User: A phenylalanine stands out from a helix at this site on the target, an acyl carrier protein from Coriobacteriia. The binder is an antibody Fv, numbered sequentially along each chain.

Target: MFESVKDILEHYTEYEVREDSSLMGDLRLSSFDLAAIVAEFEDRFSITVDDRDIVNLVTVQDVIDYLEKKTR

Starting Fv: VH: EVQLVQSGAEVKKPGSSVKVSCKASGGRFGLDVYSWVRQAPGQGLEWMGGYVPVFGGTNYAQKFQGRVTITADESTSTAYMELSSLRSEDTAVYYCARLLLGPPKTPRSSGGALDYWGQGTLVTVSS VL: DIQMTQSPSSLSASVGDRVTITCRASQSISSYLNWYQQKPGKAPKLLIYDASTLQSGVPSRFSGSGSGTDFTLTISSLQPEDFATYYCQQGLGFPLTFGQGTKLEIK

A model of the two together, with the target as the first chain:
């Protein structure tokens, strides 16, 4: 899961993607980047992201945990 | 499929403000990205800015920075564009459009295509 | 800002003609180039995105090509409903910018 998430995120950030990286802080992703990233994850993993869950997704690990929950 | 329905035409005096609404249906409003584009009579298309409702993020073209405010109301699935300090040069048709974002070629590139458009709202600024 | 220049500004053509419209970007935009059709009194309609991908519901007589700075919209056999103004737009970055438009008129 981490490698799949990292593969997508590397297109949006020049900073190193680690499991503990914060999306907006360490990776410096903008709101527009995040909207595009959500669309890519939905397509890649055949899932629907709930808008209400977004507030809980701060780090790369949070994204991994969310995707694992949504894909089981 | 997304449908965008805009508020009706308006006539405004110089120095006043206008707020145009854009009601969306058929999509996921909070995670969709909305742009506003204007077209003066006989002229081309000019992008004004965009907004991401769920994240609250904005990007305004520098020409409009300080005069334009783009907002949204998720409970009504409605985006808004407000333009202040109106001048006669602001006479135009104002369109809302959904911005379809693709993966960037570089980390700081997040443009896209405008795949669904509202019908347009004519705003006339005259004394 | 990335400037977009279309050529020609206008053209006249007959039904059945092959029509070519070009668009040049002031810097490389890779394949992030979109084409729109606009009829008088109507909103623009997306025809082609990512230089060559047809939007759903767009007739196959429309095609797009190019990458980098030079792009082409082609209509293989012009139909009466194709008389409109066509705009290119770069989708690489903000601010989004449009070409000045190409008006296609019936001869």

How do they meet?

Model: All structures and binding outcomes here come from computer modelling, not measurement. Target Phe32 lies among heavy Val33, Val52, Asn59, Leu101 and light Phe94. Heavy CDR-H1 faces the acidic target residues Glu42 and Asp51, while CDR-H3 reaches target Tyr12 and Asp33.

User: What do heavy G30S, L31R and F55Y do?

Model: Predicted binding is essentially unchanged, so the start remains the parent. Heavy Leu31 rests against target Val38, Asp51 and Ile54; arginine gives up Val38 but forms salt bridges with Glu42 and Asp51. In CDR-H2, heavy Tyr55 loses the phenylalanine's contact with target Ala35. Gains and losses may cancel.

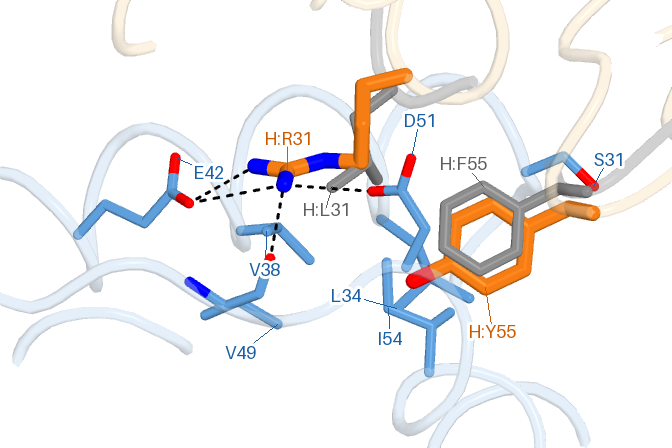
Heavy L31R and F55Y near target Glu42, Asp51 and Leu34, with old side chains gray, new ones orange and target residues blue. Each close-up shows one of several predicted models, with close polar atoms joined by dashes; the text follows the consensus of the predictions, so the two can differ.

User: And heavy L31R with V54I, F55W and T58I?

Model: This variant scores below the parent. Heavy Arg31 makes the same salt bridges and Trp55 keeps the phenylalanine's partners, but heavy position 54 loses target Ile54, and heavy Ser110 its hydrogen bond to target Asp33. The larger CDR-H2 residues may fit less well.

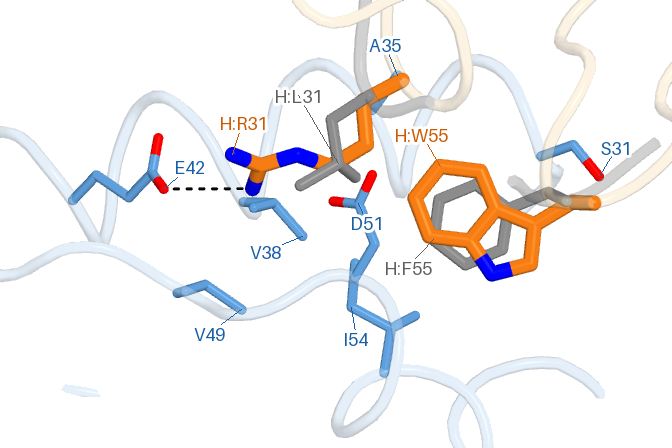
Heavy L31R and F55W with target Ser31, Ala35, Glu42 and Asp51.

User: What about heavy R28L, L31W, T58N and L101I?

Model: Computed binding falls sharply, and the complex cannot be placed reliably. In the parent, heavy Arg28 bonds to target Glu42 and the Val49 backbone, which a leucine side chain cannot do, and heavy Leu101 covers target Phe32 and Ala36. Either substitution could matter, as could the bulky tryptophan.

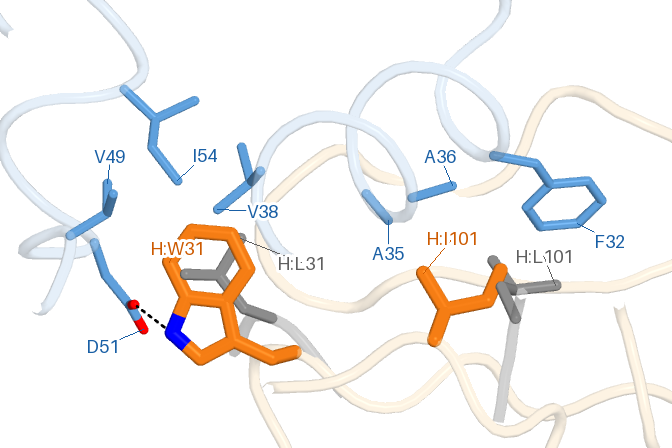
Heavy L31W and L101I with target Phe32, Ala36, Val38 and Asp51.

User: Suppose heavy G30S and L31R come with D32L and P53V.

Model: Predicted binding is improved, and this becomes the parent. Heavy Ser30 hydrogen-bonds to target Asp51, Arg31 engages Glu42, Asp51 and the Val49 backbone, and heavy Arg28 switches from Glu42 to Asp51. These donors and positive charges suit an acidic patch. Yet G30S and L31R brought no gain alongside F55Y, so D32L and P53V may contribute, though neither holds a target contact.

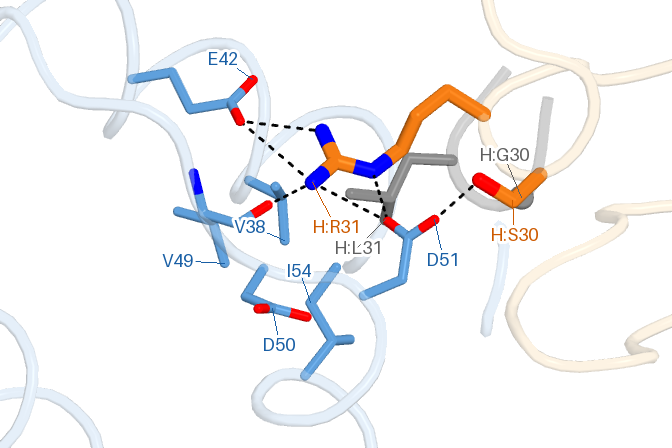
Heavy L31R and G30S with target Glu42, Val49 and Asp51.

User: How do heavy R31Q and L101I with light F94W fare?

Model: They rank far lower, with no trustworthy binding arrangement. Glutamine lacks the charge behind heavy Arg31's salt bridges, and the other substitutions reshape side chains that meet target Phe32. Their effects cannot be separated.

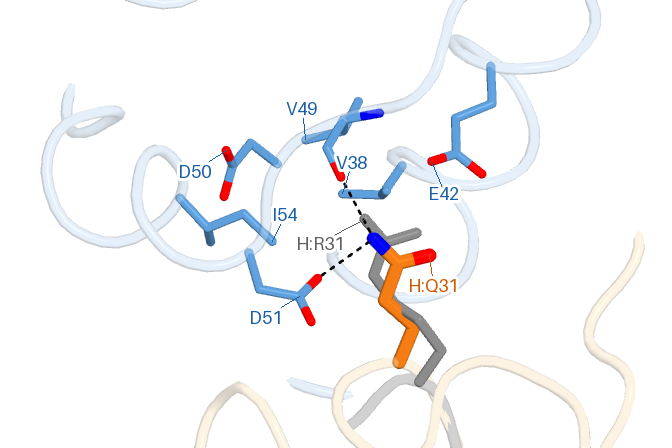
Heavy R31Q with target Glu42, Val49 and Asp51.

User: And heavy S30N, V52I, V54L and S110N?

Model: Computed binding goes down a long way. Heavy Asn30 still bonds to target Asp51, while Ile52 adds target Ala35 and Leu54 adds Asp51. Heavy Asn110 loses the hydrogen bond to target Asp33. The contacts do not clearly explain so large a drop.

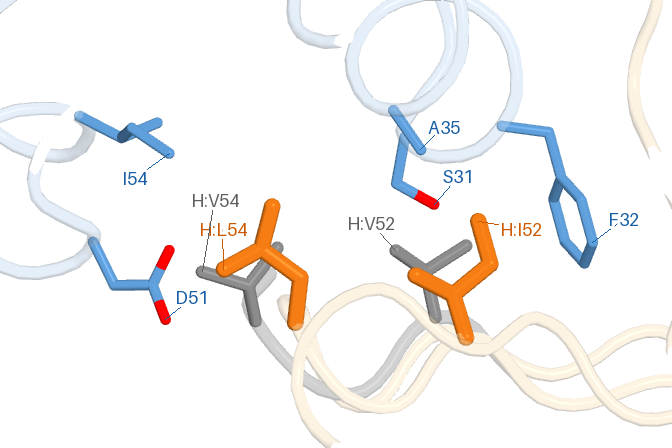
Heavy V52I and V54L with target Phe32, Ala35, Asp51 and Ile54.

User: What does heavy S110F do alone?

Model: It scores level with the parent and is not kept. The hydrogen bond to target Asp33 disappears and the ring finds no lasting partner, while heavy Pro103 gains contact with target Glu40. That hydrogen bond appears dispensable.

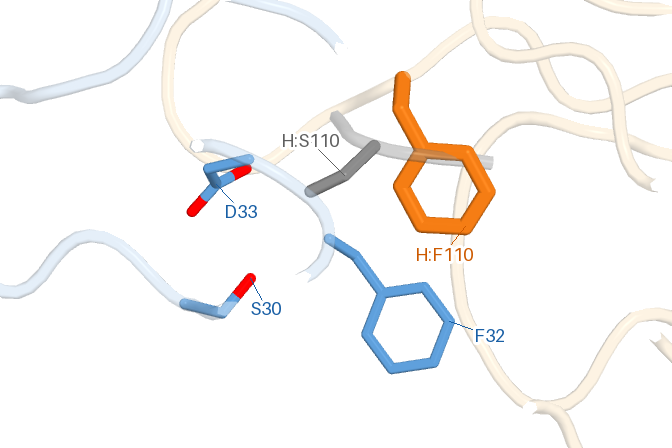
Heavy S110F with target Ser30, Phe32 and Asp33.

User: And light F94N?

Model: Predicted binding is greatly reduced. This CDR-L3 phenylalanine lies against target Phe32, whereas asparagine makes no stable contact. A small polar amide probably cannot replace the broad nonpolar surface of the ring.

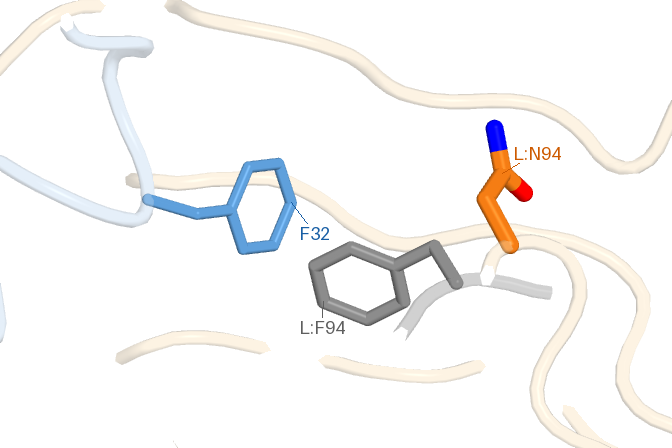
Light F94N with target Phe32.

User: What about heavy Y51R?

Model: The variant ranks lower. Both residues only graze target Phe32, so contacts give no explanation. The tyrosine may help support CDR-H2.

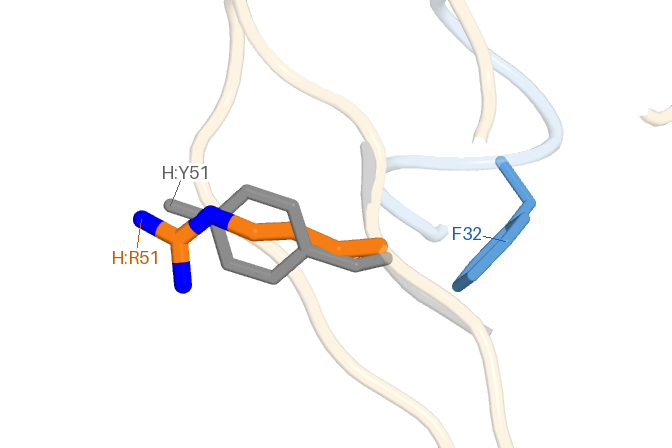
Heavy Y51R with target Phe32.

User: How about heavy R28H, F55R and G57L?

Model: This scores far below the parent, and the Fv docks differently. Heavy His28 lies against target Glu42 and Asp43, without the arginine's bonds to Asp51 and Val49. Heavy Arg55 abandons target Ser31, Leu34 and Ile54, a largely nonpolar patch that probably suits a charge poorly. Heavy Leu57 makes no steady contact either.

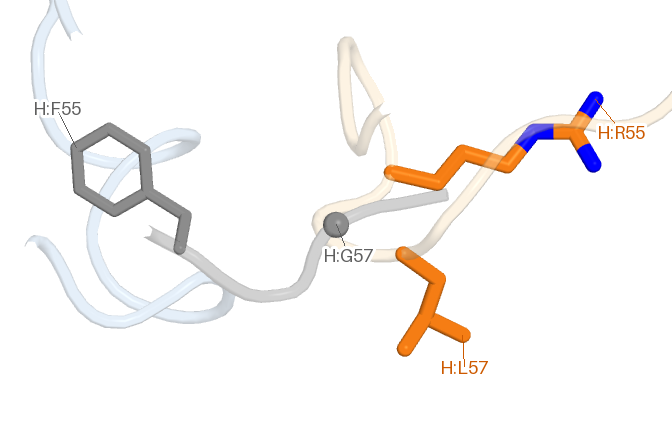
Heavy F55R and G57L, with the old binder laid onto the new pose and no target residue close enough to draw.

User: What happens with heavy L100R, G102L and S110I?

Model: Computed binding goes up, making this the parent. In CDR-H3, heavy Ile110 trades the serine's hydrogen bond for packing against target Phe32 and Asp33, and heavy Pro103 reaches target Glu40. Isoleucine may fit where phenylalanine found no hold. Heavy Arg100 and Leu102 have no persistent target contact but could shape the loop, so the credit belongs to the set.

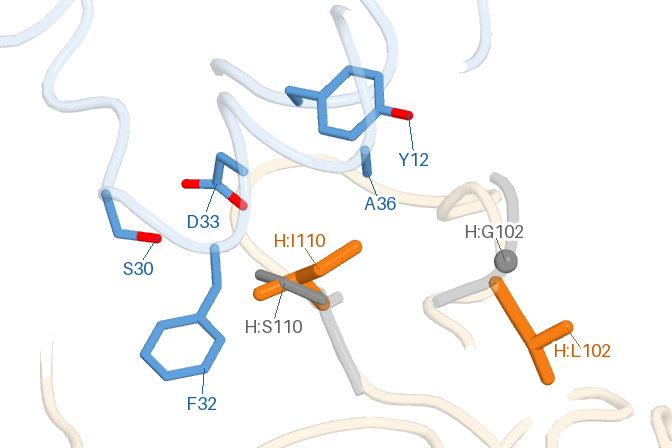
Heavy S110I and G102L with target Tyr12, Phe32 and Asp33.

User: And heavy Y34F?

Model: It ranks higher and is carried forward. Neither ring has a steady target contact, so the cause is unclear. Removing the hydroxyl may improve packing within the antibody.

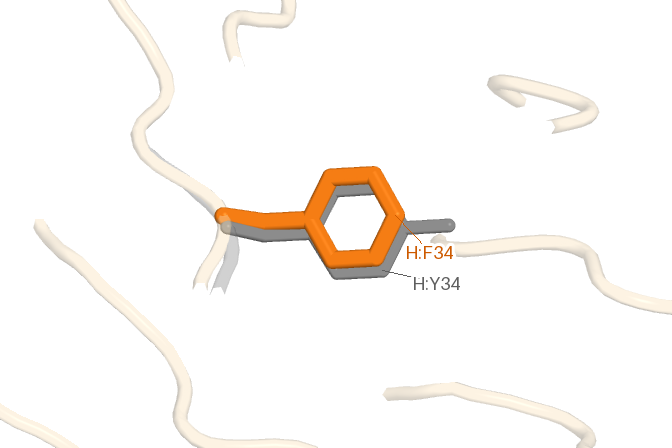
Heavy Y34F, with no target residue close enough to draw.

User: What does heavy F55H do?

Model: Predicted binding is reduced. Histidine keeps target Ser31 and picks up Met24, but loses Leu34, Ala35 and Ile54. The smaller, more polar ring seems a poorer match for that hydrophobic surface.

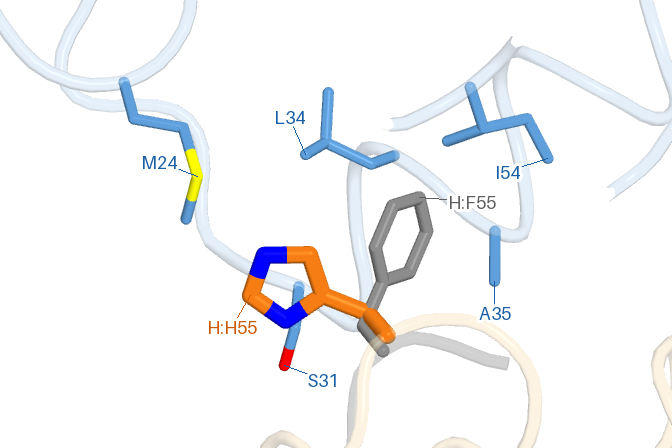
Heavy F55H with target Met24, Ser31, Leu34, Ala35 and Ile54.

User: What about heavy S30G, R31L, T106E and I110A?

Model: The variant scores below the parent. Restoring heavy Gly30 and Leu31 removes their polar bonds to the acidic patch, and heavy Arg28 also loses its salt bridge to target Asp51. Heavy Ala110 only brushes the surface where isoleucine covers target Tyr12, Phe32 and Asp33. Both losses plausibly count, while heavy position 106 stays peripheral.

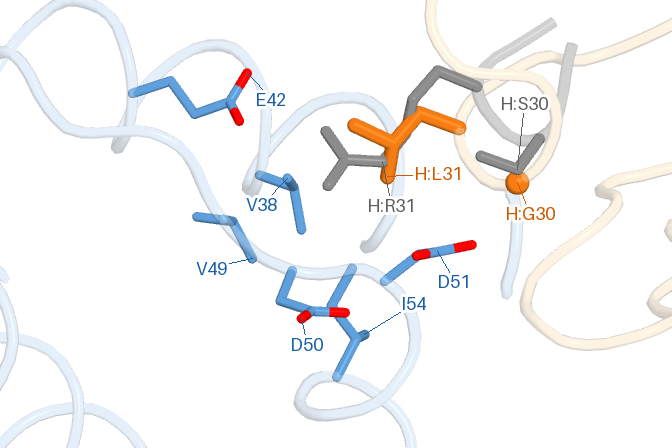
Heavy R31L and S30G with target Glu42, Val49 and Asp51.

User: And heavy R108G?

Model: Computed binding holds steady, and the parent stays. Heavy Arg108 pairs with target Glu14 in the starting design, but in this parent it only skims His11 and Tyr12, so glycine apparently sacrifices little.

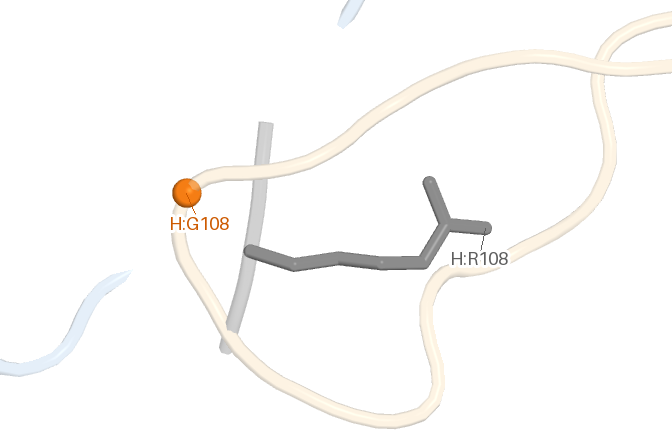
Heavy R108G, with no target residue close enough to draw.

User: How do heavy R28G, G57Y and L101I fare?

Model: They rank much lower, and the docking is too uncertain to read. Glycine removes the heavy Arg28 side chain that holds target Asp51 and Val49. Isoleucine branches closer to the backbone than leucine, which may disturb the fit against target Phe32, Ala35 and Ala36. Tyrosine also adds bulk near target Ser31, so no single cause stands out.

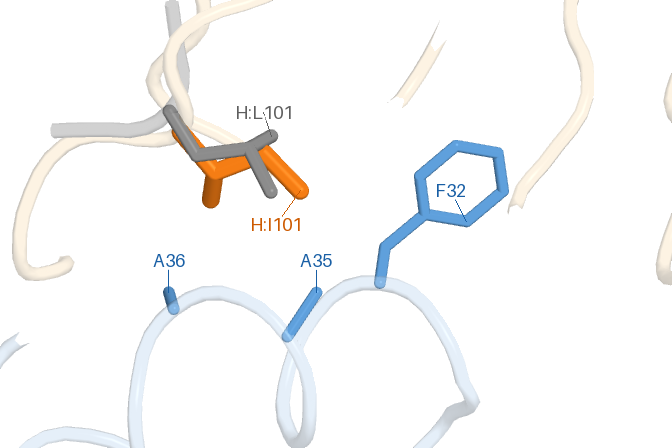
Heavy L101I with target Phe32, Ala35 and Ala36.

User: And heavy Y51D, L101F, P104G and I110T?

Model: Predicted binding is strongly reduced. Heavy Phe101 and Thr110 both lose target Phe32, Gly104 loses the proline's contacts with target His11 and Tyr12, and heavy Arg31 drops its salt bridge to target Asp51. Heavy Asp51 remains marginal to the interface. Thinner nonpolar cover around the target's aromatic rings is a likely contributor.

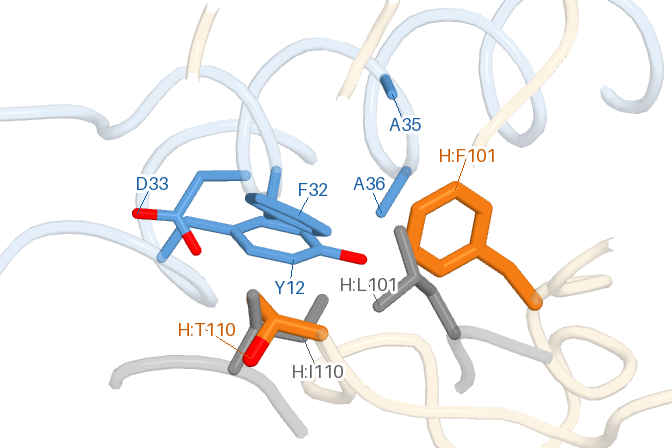
Heavy L101F and I110T with target Tyr12, Phe32 and Ala36.

User: Which design is best overall?

Model: The one carrying heavy G30S, L31R, D32L, Y34F, P53V, L100R, G102L and S110I. It ranks far above the start, with a confidently predicted interface.

Final Fv: VH: EVQLVQSGAEVKKPGSSVKVSCKASGGRFSRLVFSWVRQAPGQGLEWMGGYVVVFGGTNYAQKFQGRVTITADESTSTAYMELSSLRSEDTAVYYCARLRLLPPKTPRSIGGALDYWGQGTLVTVSS VL: DIQMTQSPSSLSASVGDRVTITCRASQSISSYLNWYQQKPGKAPKLLIYDASTLQSGVPSRFSGSGSGTDFTLTISSLQPEDFATYYCQQGLGFPLTFGQGTKLEIK

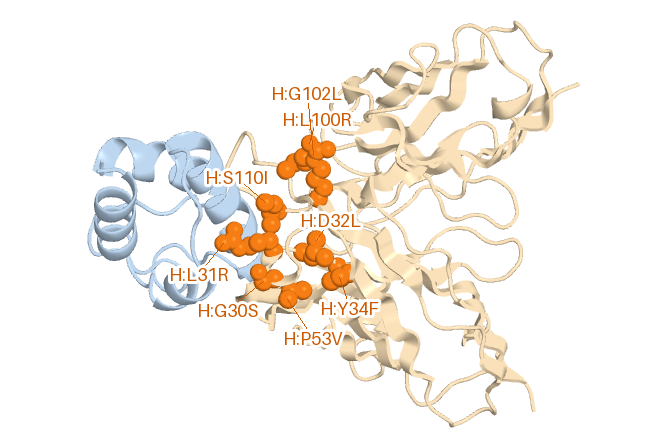
The whole final complex, with the target pale blue, the binder pale orange and side chains that differ from the start as orange spheres.

User: So what does this target want from a binder?

Model: The predictions favor nonpolar cover around target Phe32, with phenylalanine at light 94, leucine at heavy 101 and isoleucine at heavy 110. They also favor phenylalanine at heavy 55, against target Leu34, Ala35 and Ile54. Single substitutions support light 94 and heavy 55 most directly. The acidic patch at target Glu42 and Asp51 suits arginines at heavy 28 and 31, with serine at heavy 30, though that evidence comes from combinations. Just off the interface, phenylalanine is preferred to tyrosine at heavy 34, and heavy 108 needs no charge.

Avoid asparagine at light 94, histidine at heavy 55 and arginine at heavy 51. Be wary of replacing heavy Arg28 or Leu101: every variant that does so scores far lower, although always with other substitutions present.